Fitting a nanobody to a VRR-NUC domain-containing protein

The site on this target, a VRR-NUC domain-containing protein, mixes charged and greasy side chains across helices and a short strand. A binder has to cover the nonpolar surface without stripping water from charges it cannot pair. Ours is a nanobody, whose three binding loops are CDR1, CDR2 and CDR3. Every structure and outcome here is computed, not measured.

Target sequence: MIRQYLAVRGIESVHVPNGAVLAGDSKARGQQMNTLKGQGLKLGFPDLIAFAPKGQIGFIEVKSESGRVSDDQKACHEWLIVLGHKVSVCRSIEDVAETLEAWGWA

Starting nanobody: EVQLVESGGGVVQPGGSLRLSCAASGFIFSDYQMYWYRQAAGIERELIATISDDGRILYVDSVKGRFTISRDNSENTMYLQMNSLRAEDTGLYYCARDRKYQYVLLYWGQGTLVTVSS

A model of the two together, with the target as the first chain:
């Protein structure tokens, strides 16, 4: 629903596959995670990258109504914000609409 | 209704210090992450520092080591201690509150002016 709403507003979005399925015992899973991090995996990266005209981008974390933002997500969000990027946590279409207004995209 | 009122701005020489306050009302202050932003003439508001409800603190690099954010939940007040002030710190300083811990800043004060000049 959120990506469909963004599309109606003329805003393309890309889902970031930030979940990893790891196999084997604890040692094997630890090695796989280290390899992924070496390849650029960023724990807690937002679910969506939104693209608006004139080169504007924003990062959207999608949560259910009761979903909590994890510590990895908070750290990543704060990192992006310090770099000057637009970040928002959205739980509904209403949250998205308010986010777009705040970003100057509405 | 949510109100945020900044105070403590003024004129100060380079190297000087100021302490800003943000008095909050109309909500449960201790439940919210709070923000300091500043705006120089002709520039968009920029984040300076933020302090979460559980005490996590973040500064942008340009003020790190010189500014200290704090809060007193019993007084519903956030503070910004500004030391070693520079001319580029001149601007209108705002406190803000997000909506539902979502980094979307819907509530802003009117601002307090800080002028750093020799």
């Amino acid at each position: 629903m959120i990506r469909q709403y963004l599309a109606v507003r003329g805003i393309e979005s890309v889902h970031v596959p930030n979940g990893a399925v790891l196999a084997g015992d604890s040692k094997a899973r630890g090695q796989q995670m280290n390899t992924l991090k070496g390849q650029g995996l960023k724990l807690g990266f937002p679910d969506l990258i939104a693209f608006a005209p004139k080169g504007q981008i924003g990062f959207i974390e999608v949560k259910s109504e009761s979903g909590r933002v994890s510590d990895d997500q908070k750290a990543c969000h704060e990192w992006l914000i310090v770099l000057g990027h637009k970040v928002s946590v959205c739980r509904s279409i209403e949250d998205v609409a308010e986010t777009l207004e705040a970003w100057g995209w509405a | 209704e949510v109100q945020l009122v900044e105070s403590g701005g003024g004129v100060v020489q380079p190297g000087g210090s100021l302490r800003l306050s943000c008095a909050a009302s109309g909500f449960i202050f201790s439940d919210y992450q709070m923000y300091w932003y500043r705006q120089a003439a002709g520039i968009e508001r920029e984040l300076i520092a933020t302090i979460s409800d559980d005490g996590r603190i973040l500064y942008v690099d340009s003020v790190k080591g010189r500014f200290t954010i704090s809060r007193d939940n019993s007084e519903n007040t956030m503070y910004l201690q500004m030391n070693s002030l520079r001319a580029e710190d001149t601007g209108l300083y705002y406190c803000a509150r997000d909506r539902k811990y979502q980094y979307v800043l819907l509530y802003w004060g009117q601002g307090t002016l800080v002028t750093v000049s020799s």

Numbering runs sequentially along each chain, not by an antibody scheme. All replacements are in the binder, and each mutant is built on and compared with the reference, the best design so far.

Q: The first mutant combines L58V, R99G and Y103I. Leu58 in CDR2 rests on target Glu78 and Val82. In CDR3, Arg99 forms salt bridges with target Asp95 and Glu98, while Tyr103 covers target His77, Ile81, Val87 and Val89. Does predicted binding drop?

A: Yes, it drops, and the mutant cannot be placed reliably on the target. Losing the broad aromatic ring may matter, but the replacements cannot be judged separately.

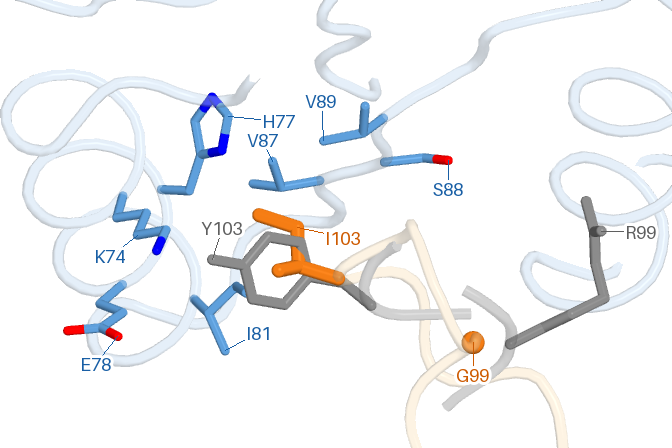
Y103I and R99G with target residues including His77, Ile81 and Val89; old side chains are gray, new ones orange and target residues blue. Dashes in these pictures mark polar contacts in a single prediction; some don't hold up in repeat predictions, and the text doesn't count them.

Q: Take Q33I, L58N and Q102L. Gln33 in CDR1 has no lasting contact, Leu58 touches target Glu78 and Val82, and Gln102 in CDR3 lies against target Val89, their backbones hydrogen-bonded. Is the set beneficial, detrimental or neutral?

A: Roughly neutral, by prediction, so the reference stays. The modelled complex is too uncertain to explain why.

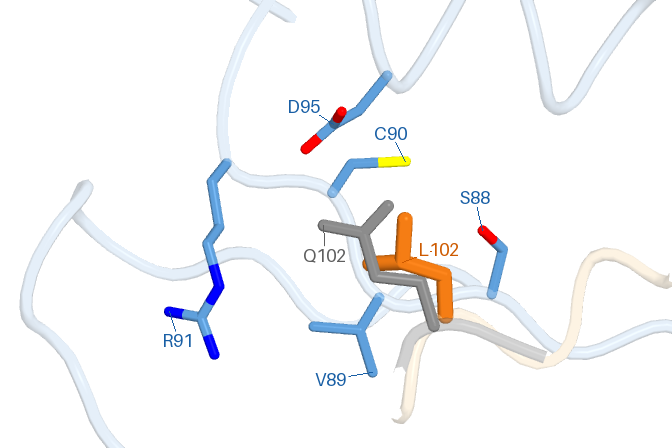
Q102L beside target Ser88, Val89, Arg91 and Asp95.

Q: Q33L alone puts a nonpolar side chain in place of that unengaged CDR1 glutamine. Does the mutant gain or lose affinity?

A: It gains predicted affinity and becomes the reference. Leu33 settles against target Glu78, probably suiting the hydrocarbon stem of that side chain. In CDR3, Gln102 gains a hydrogen bond to the backbone of target Val89, and Tyr103 now hydrogen-bonds to target His77 and touches Ser88.

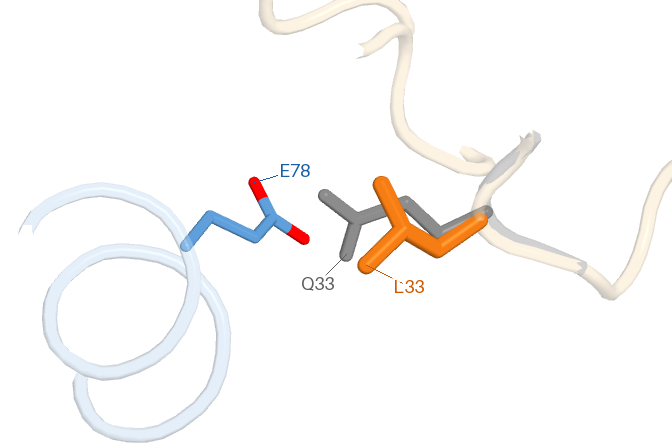
Q33L beside target Glu78, with the old binder overlaid on the new pose.

Q: Tyr35 in CDR1 only grazes target Ile81. Gain, loss or no change from Y35S?

A: A large predicted loss, with no dependable binding arrangement. So light a contact hardly explains it. The ring may support the nanobody's own loops in a way that little serine cannot.

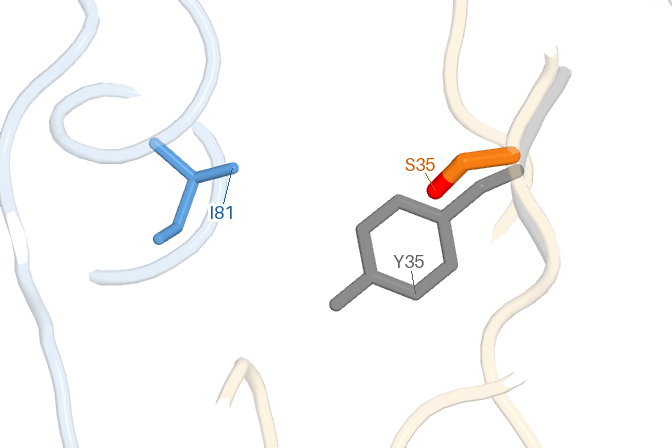
Y35S beside target Ile81.

Q: Y35I swaps the same tyrosine, at the edge of target Ile81, for a branched hydrocarbon. Before it goes on the order sheet, does it hurt binding?

A: Yes, predicted binding suffers badly, and the placement is again uncertain. Since both a polar and a greasy substitute fail, the size or flat shape of tyrosine is probably what counts.

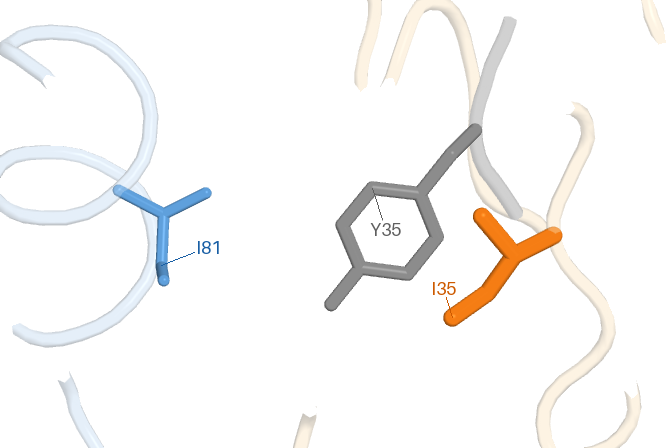
Y35I beside target Ile81.

Q: Leu33 touches target Glu78, Arg56 in CDR2 forms a salt bridge with that same glutamate, and Arg99 pairs with target Glu98. Can I order L33K, R56N and R99V together without worrying about binding?

A: No, binding is expected to fall sharply. No trustworthy complex emerges. Giving up salt bridges in both loops along with the helpful leucine is a plausible cause, though each share is unknown.

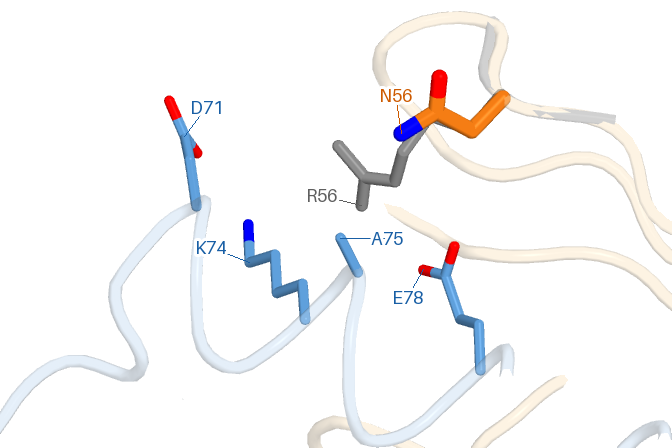
R56N overlaid on the earlier design's pose, with target Asp71, Lys74, Ala75 and Glu78.

Q: Judge R56S, R99Y and Q102I. The arginines pair with target Glu78 and Glu98 respectively, and Gln102 hydrogen-bonds with target Ser88, Asp95 and the Val89 backbone. Does binding drop?

A: Yes, the predicted drop is steep, leaving no reliable contacts to inspect. None of the new side chains is positive, so the target's acids may be left poorly matched.

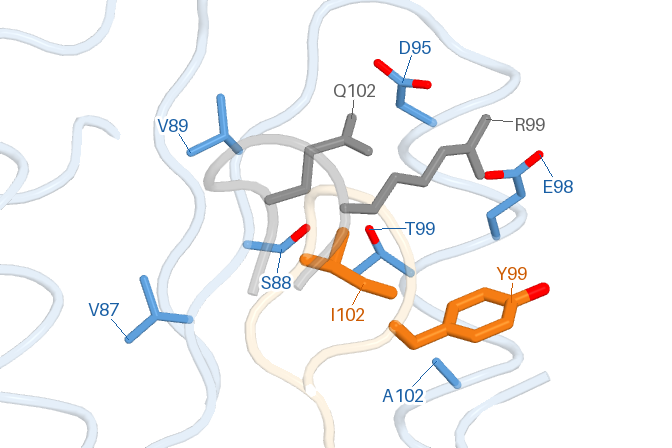
Q102I and R99Y with target Ser88, Val89, Asp95 and Glu98.

Q: Now combine L58N, R99D and Q102K. Leu58 meets target Glu78 and Val82, Arg99 pairs with target Glu98, and Gln102 bonds to target Ser88, Val89 and Asp95. Which label fits: beneficial, detrimental or neutral?

A: Beneficial in the prediction, and all three carry forward. Lys102 forms a salt bridge with target Asp95 and still bonds to the Val89 backbone. Asn58 touches target Val82, and Asp99 has no steady partner. Binder Tyr101 gains hydrogen bonds to target Lys74 and Val89, Tyr35 closes on target Ile81, and Tyr103 leaves target Val89. Moving the positive charge from position 99 to 102 may seat CDR3 better, although no replacement is tested alone.

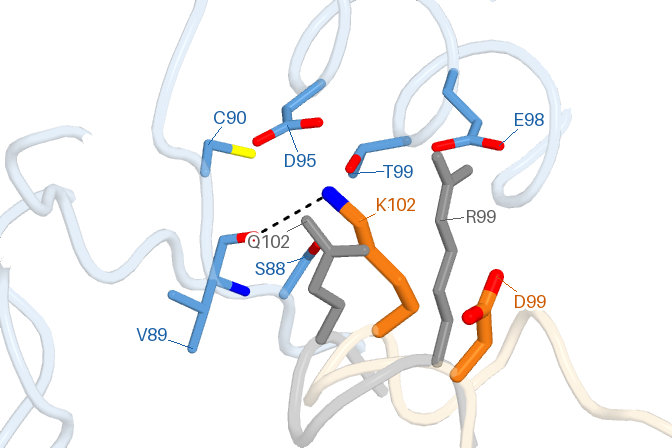
Q102K and R99D with target Ser88, Val89, Asp95 and Glu98.

Q: Leu106 in CDR3 makes no consistent contact with the target. Does L106K gain or lose affinity?

A: It loses predicted affinity and is set aside. Lys106 does form a salt bridge with target Glu98, and binder Lys102, Tyr103 and Val104 gain contacts with target Ser88, Val89 and Ala102 respectively. But Tyr101 loses target Val69 and Lys74, and Tyr35 loses target Ile81. Perhaps the new ion pair does not repay that rearrangement.

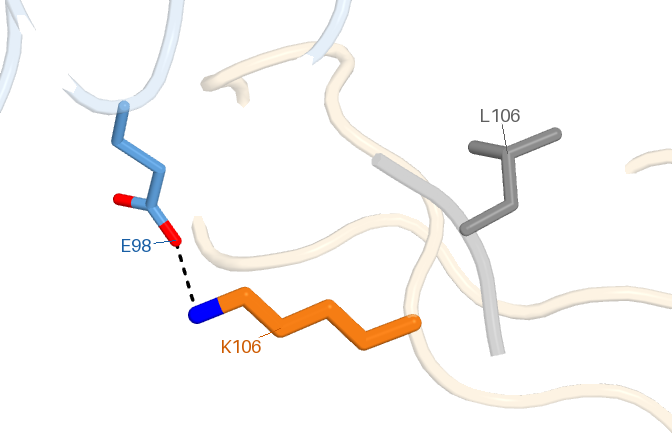
L106K beside target Glu98.

Q: Asp54 in CDR2 sits near a like charge, target Asp71. Lys100 and Leu106 in CDR3 have no regular target partners. Gain, loss or no change from D54G, K100G and L106K together?

A: A predicted gain, making this the reference. None of the new residues holds a steady target contact. Tyr101 moves from target Val69 and Lys74 onto Arg91 and Asp95, hydrogen-bonding to the latter, while Tyr35 eases off target Ile81. Since L106K alone is unfavorable, one or both glycines probably help, by removing repulsion or letting a loop bend.

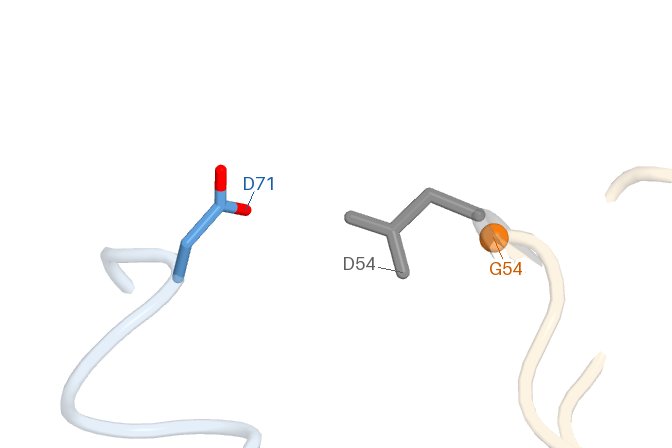
D54G beside target Asp71.

Q: Ser52 in CDR2 just brushes target Glu78. Before I order S52R, does it hurt binding?

A: Yes, computed binding suffers greatly, and the nanobody finds no convincing position. Arginine complements glutamate in charge, but it may lack room here or be repelled by target Lys74 and binder Arg56.

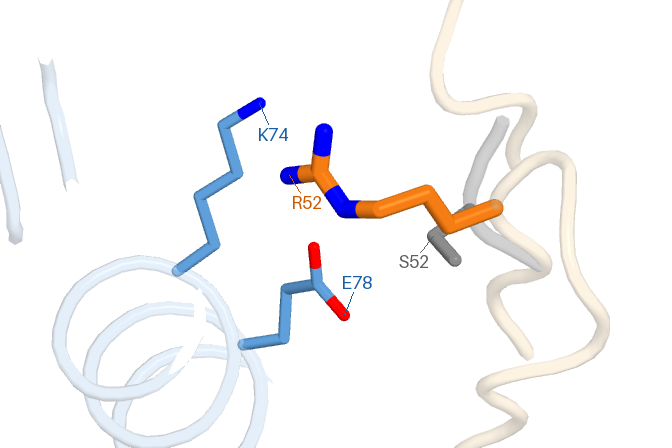
S52R overlaid on the earlier design's pose, with target Lys74 and Glu78.

Q: Arg56 lies along target Lys74 and Ala75 and pairs with Glu78. Asn58 touches target Val82. Lys102 bridges target Asp95 and Glu98, with a backbone hydrogen bond to Ser88. Can I order R56F, N58W and K102D together without risking binding?

A: No, predicted binding falls a long way, with no well-defined complex. The salt bridges cannot survive, and Asp102 would face target acids, a likely source of repulsion. The bulky rings may also crowd CDR2.

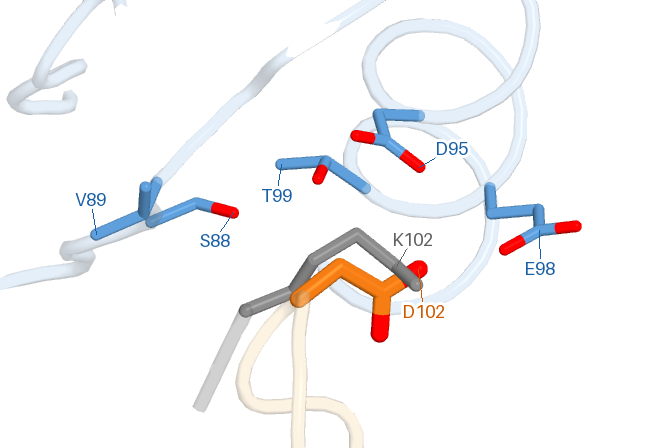
K102D overlaid on the earlier design's pose, with target Ser88, Asp95 and Glu98.

Q: Judge L105I, at a CDR3 leucine with no persistent target contact. Does binding drop?

A: No, it is predicted to hold about steady, and the reference keeps its leucine. Ile105 does not engage the target either, so exchanging similar hydrocarbons probably disturbs little.

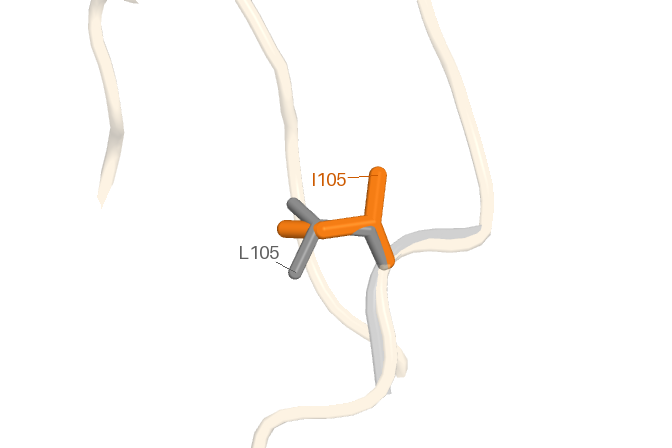
L105I, with no target residue near enough to draw.

Q: Val104 in CDR3 nestles against target Ala102. Is V104Y beneficial, detrimental or neutral?

A: Strongly detrimental to predicted binding. Tyr104 keeps that contact and also touches and hydrogen-bonds to target Glu98. However, Tyr101 shifts toward target Lys74, giving up its packing against Val89 and Arg91 and its hydrogen bond to Asp95. The larger side chain seems to win local contacts at the expense of the loop's fit.

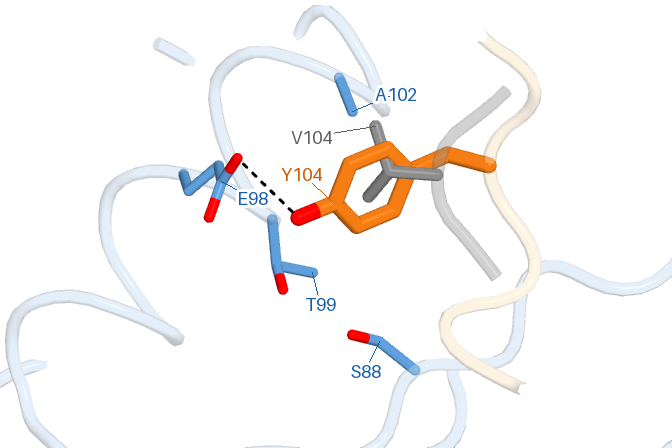
V104Y with target Ser88, Glu98, Thr99 and Ala102.

Q: Asp99 and Gly100 have no stable target contacts, while Lys102 engages target Ser88, Asp95 and Glu98. Does a mutant with D99R, G100E and K102R gain or lose affinity?

A: It loses a great deal of predicted affinity. Arg99 pairs with target Glu98, and Arg102 keeps the lysine's salt bridges while adding hydrogen bonds, including to target Val89 and Thr99. Binder Asp53 also pairs with target Lys74. These gains do not explain the result. Tyr101 loses the same contacts as with V104Y, which may matter more, and replacing Gly100 could strain the loop.

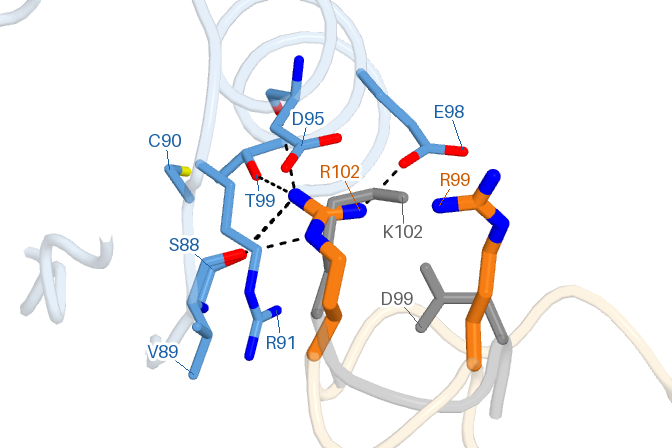
K102R and D99R with target Ser88, Val89, Asp95, Glu98 and Thr99.

Q: Asp53 in CDR2 skims target Lys74, and Arg56 holds target Lys74, Ala75 and Glu78. Tyr103 spreads over target His77, Ile81, Val87 and Ser88, hydrogen-bonding to the histidine. Gain, loss or no change from D53A, R56N and Y103V?

A: A heavy computed loss, with no credible placement. Valine cannot reproduce the ring's reach or hydroxyl, nor asparagine the salt bridge, so either could be responsible, and D53A may contribute.

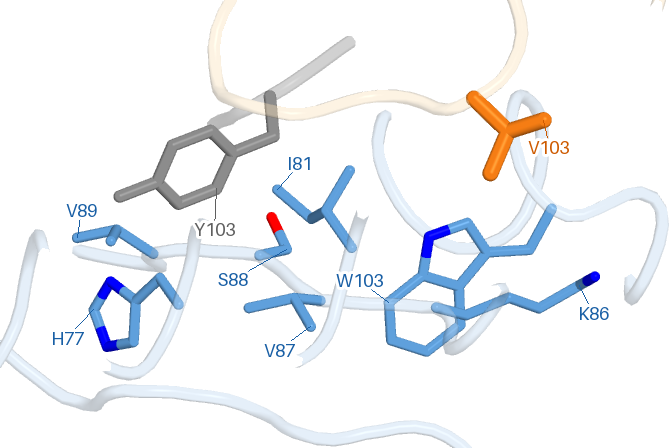
Y103V overlaid on the earlier design's pose, with target His77, Ile81, Val87 and Ser88.

Q: Tyr101 in CDR3 rests on target Val89, Arg91 and Asp95, hydrogen-bonding to the aspartate. Before Y101K goes on the order sheet, does it hurt binding?

A: No, it is predicted to be essentially neutral, and the reference stands. Lys101 only grazes target Val89, and Lys102 loses its salt bridge to target Asp95. The contacts do not explain this tolerance, and they caution against blaming earlier losses on Tyr101 alone.

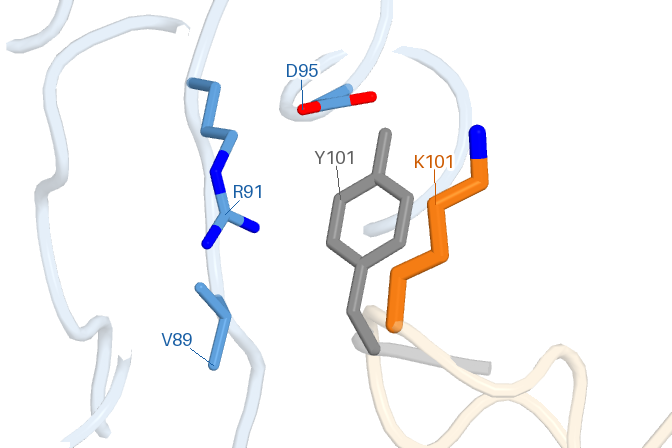
Y101K with target Val89, Arg91 and Asp95.

The best design overall carries Q33L, D54G, L58N, R99D, K100G, Q102K and L106K. It is predicted to bind far better than the start, with a confidently modelled interface.

Final sequence: EVQLVESGGGVVQPGGSLRLSCAASGFIFSDYLMYWYRQAAGIERELIATISDGGRINYVDSVKGRFTISRDNSENTMYLQMNSLRAEDTGLYYCARDDGYKYVLKYWGQGTLVTVSS

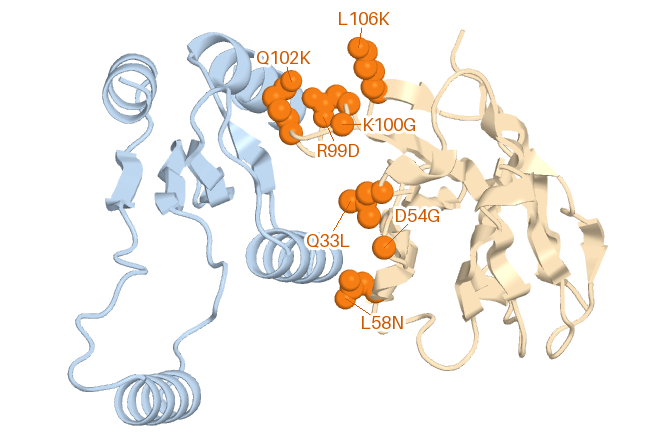
The whole final complex, with the target pale blue, the binder pale orange and side chains that differ from the start as orange spheres.

The predictions favor a binder with a well-placed positive charge at each acidic patch: Arg56 for target Glu78, and Lys102 for target Asp95 and Glu98. Between them, they favor an aromatic ring with a hydroxyl, Tyr103, over target His77, Ile81 and Val87. Support for these three comes from contacts and combined replacements. Single replacements support nonpolar leucine at 33 against target Glu78, tyrosine at 35, and compact valine at 104 against target Ala102. Framework Leu47 covers target Ile81 and Val82, with binder Asn58 alongside, while position 101 accepts tyrosine or lysine.

The predictions disfavor arginine at 52, a large ring at 104, smaller residues at 35, and combinations that remove Arg56 or Tyr103 or put an acid at 102. An acid at 54, near target Asp71, may also be worth avoiding. Extra salt bridges and hydrogen bonds do not by themselves improve predicted binding, so weigh each against the fit of the whole loop.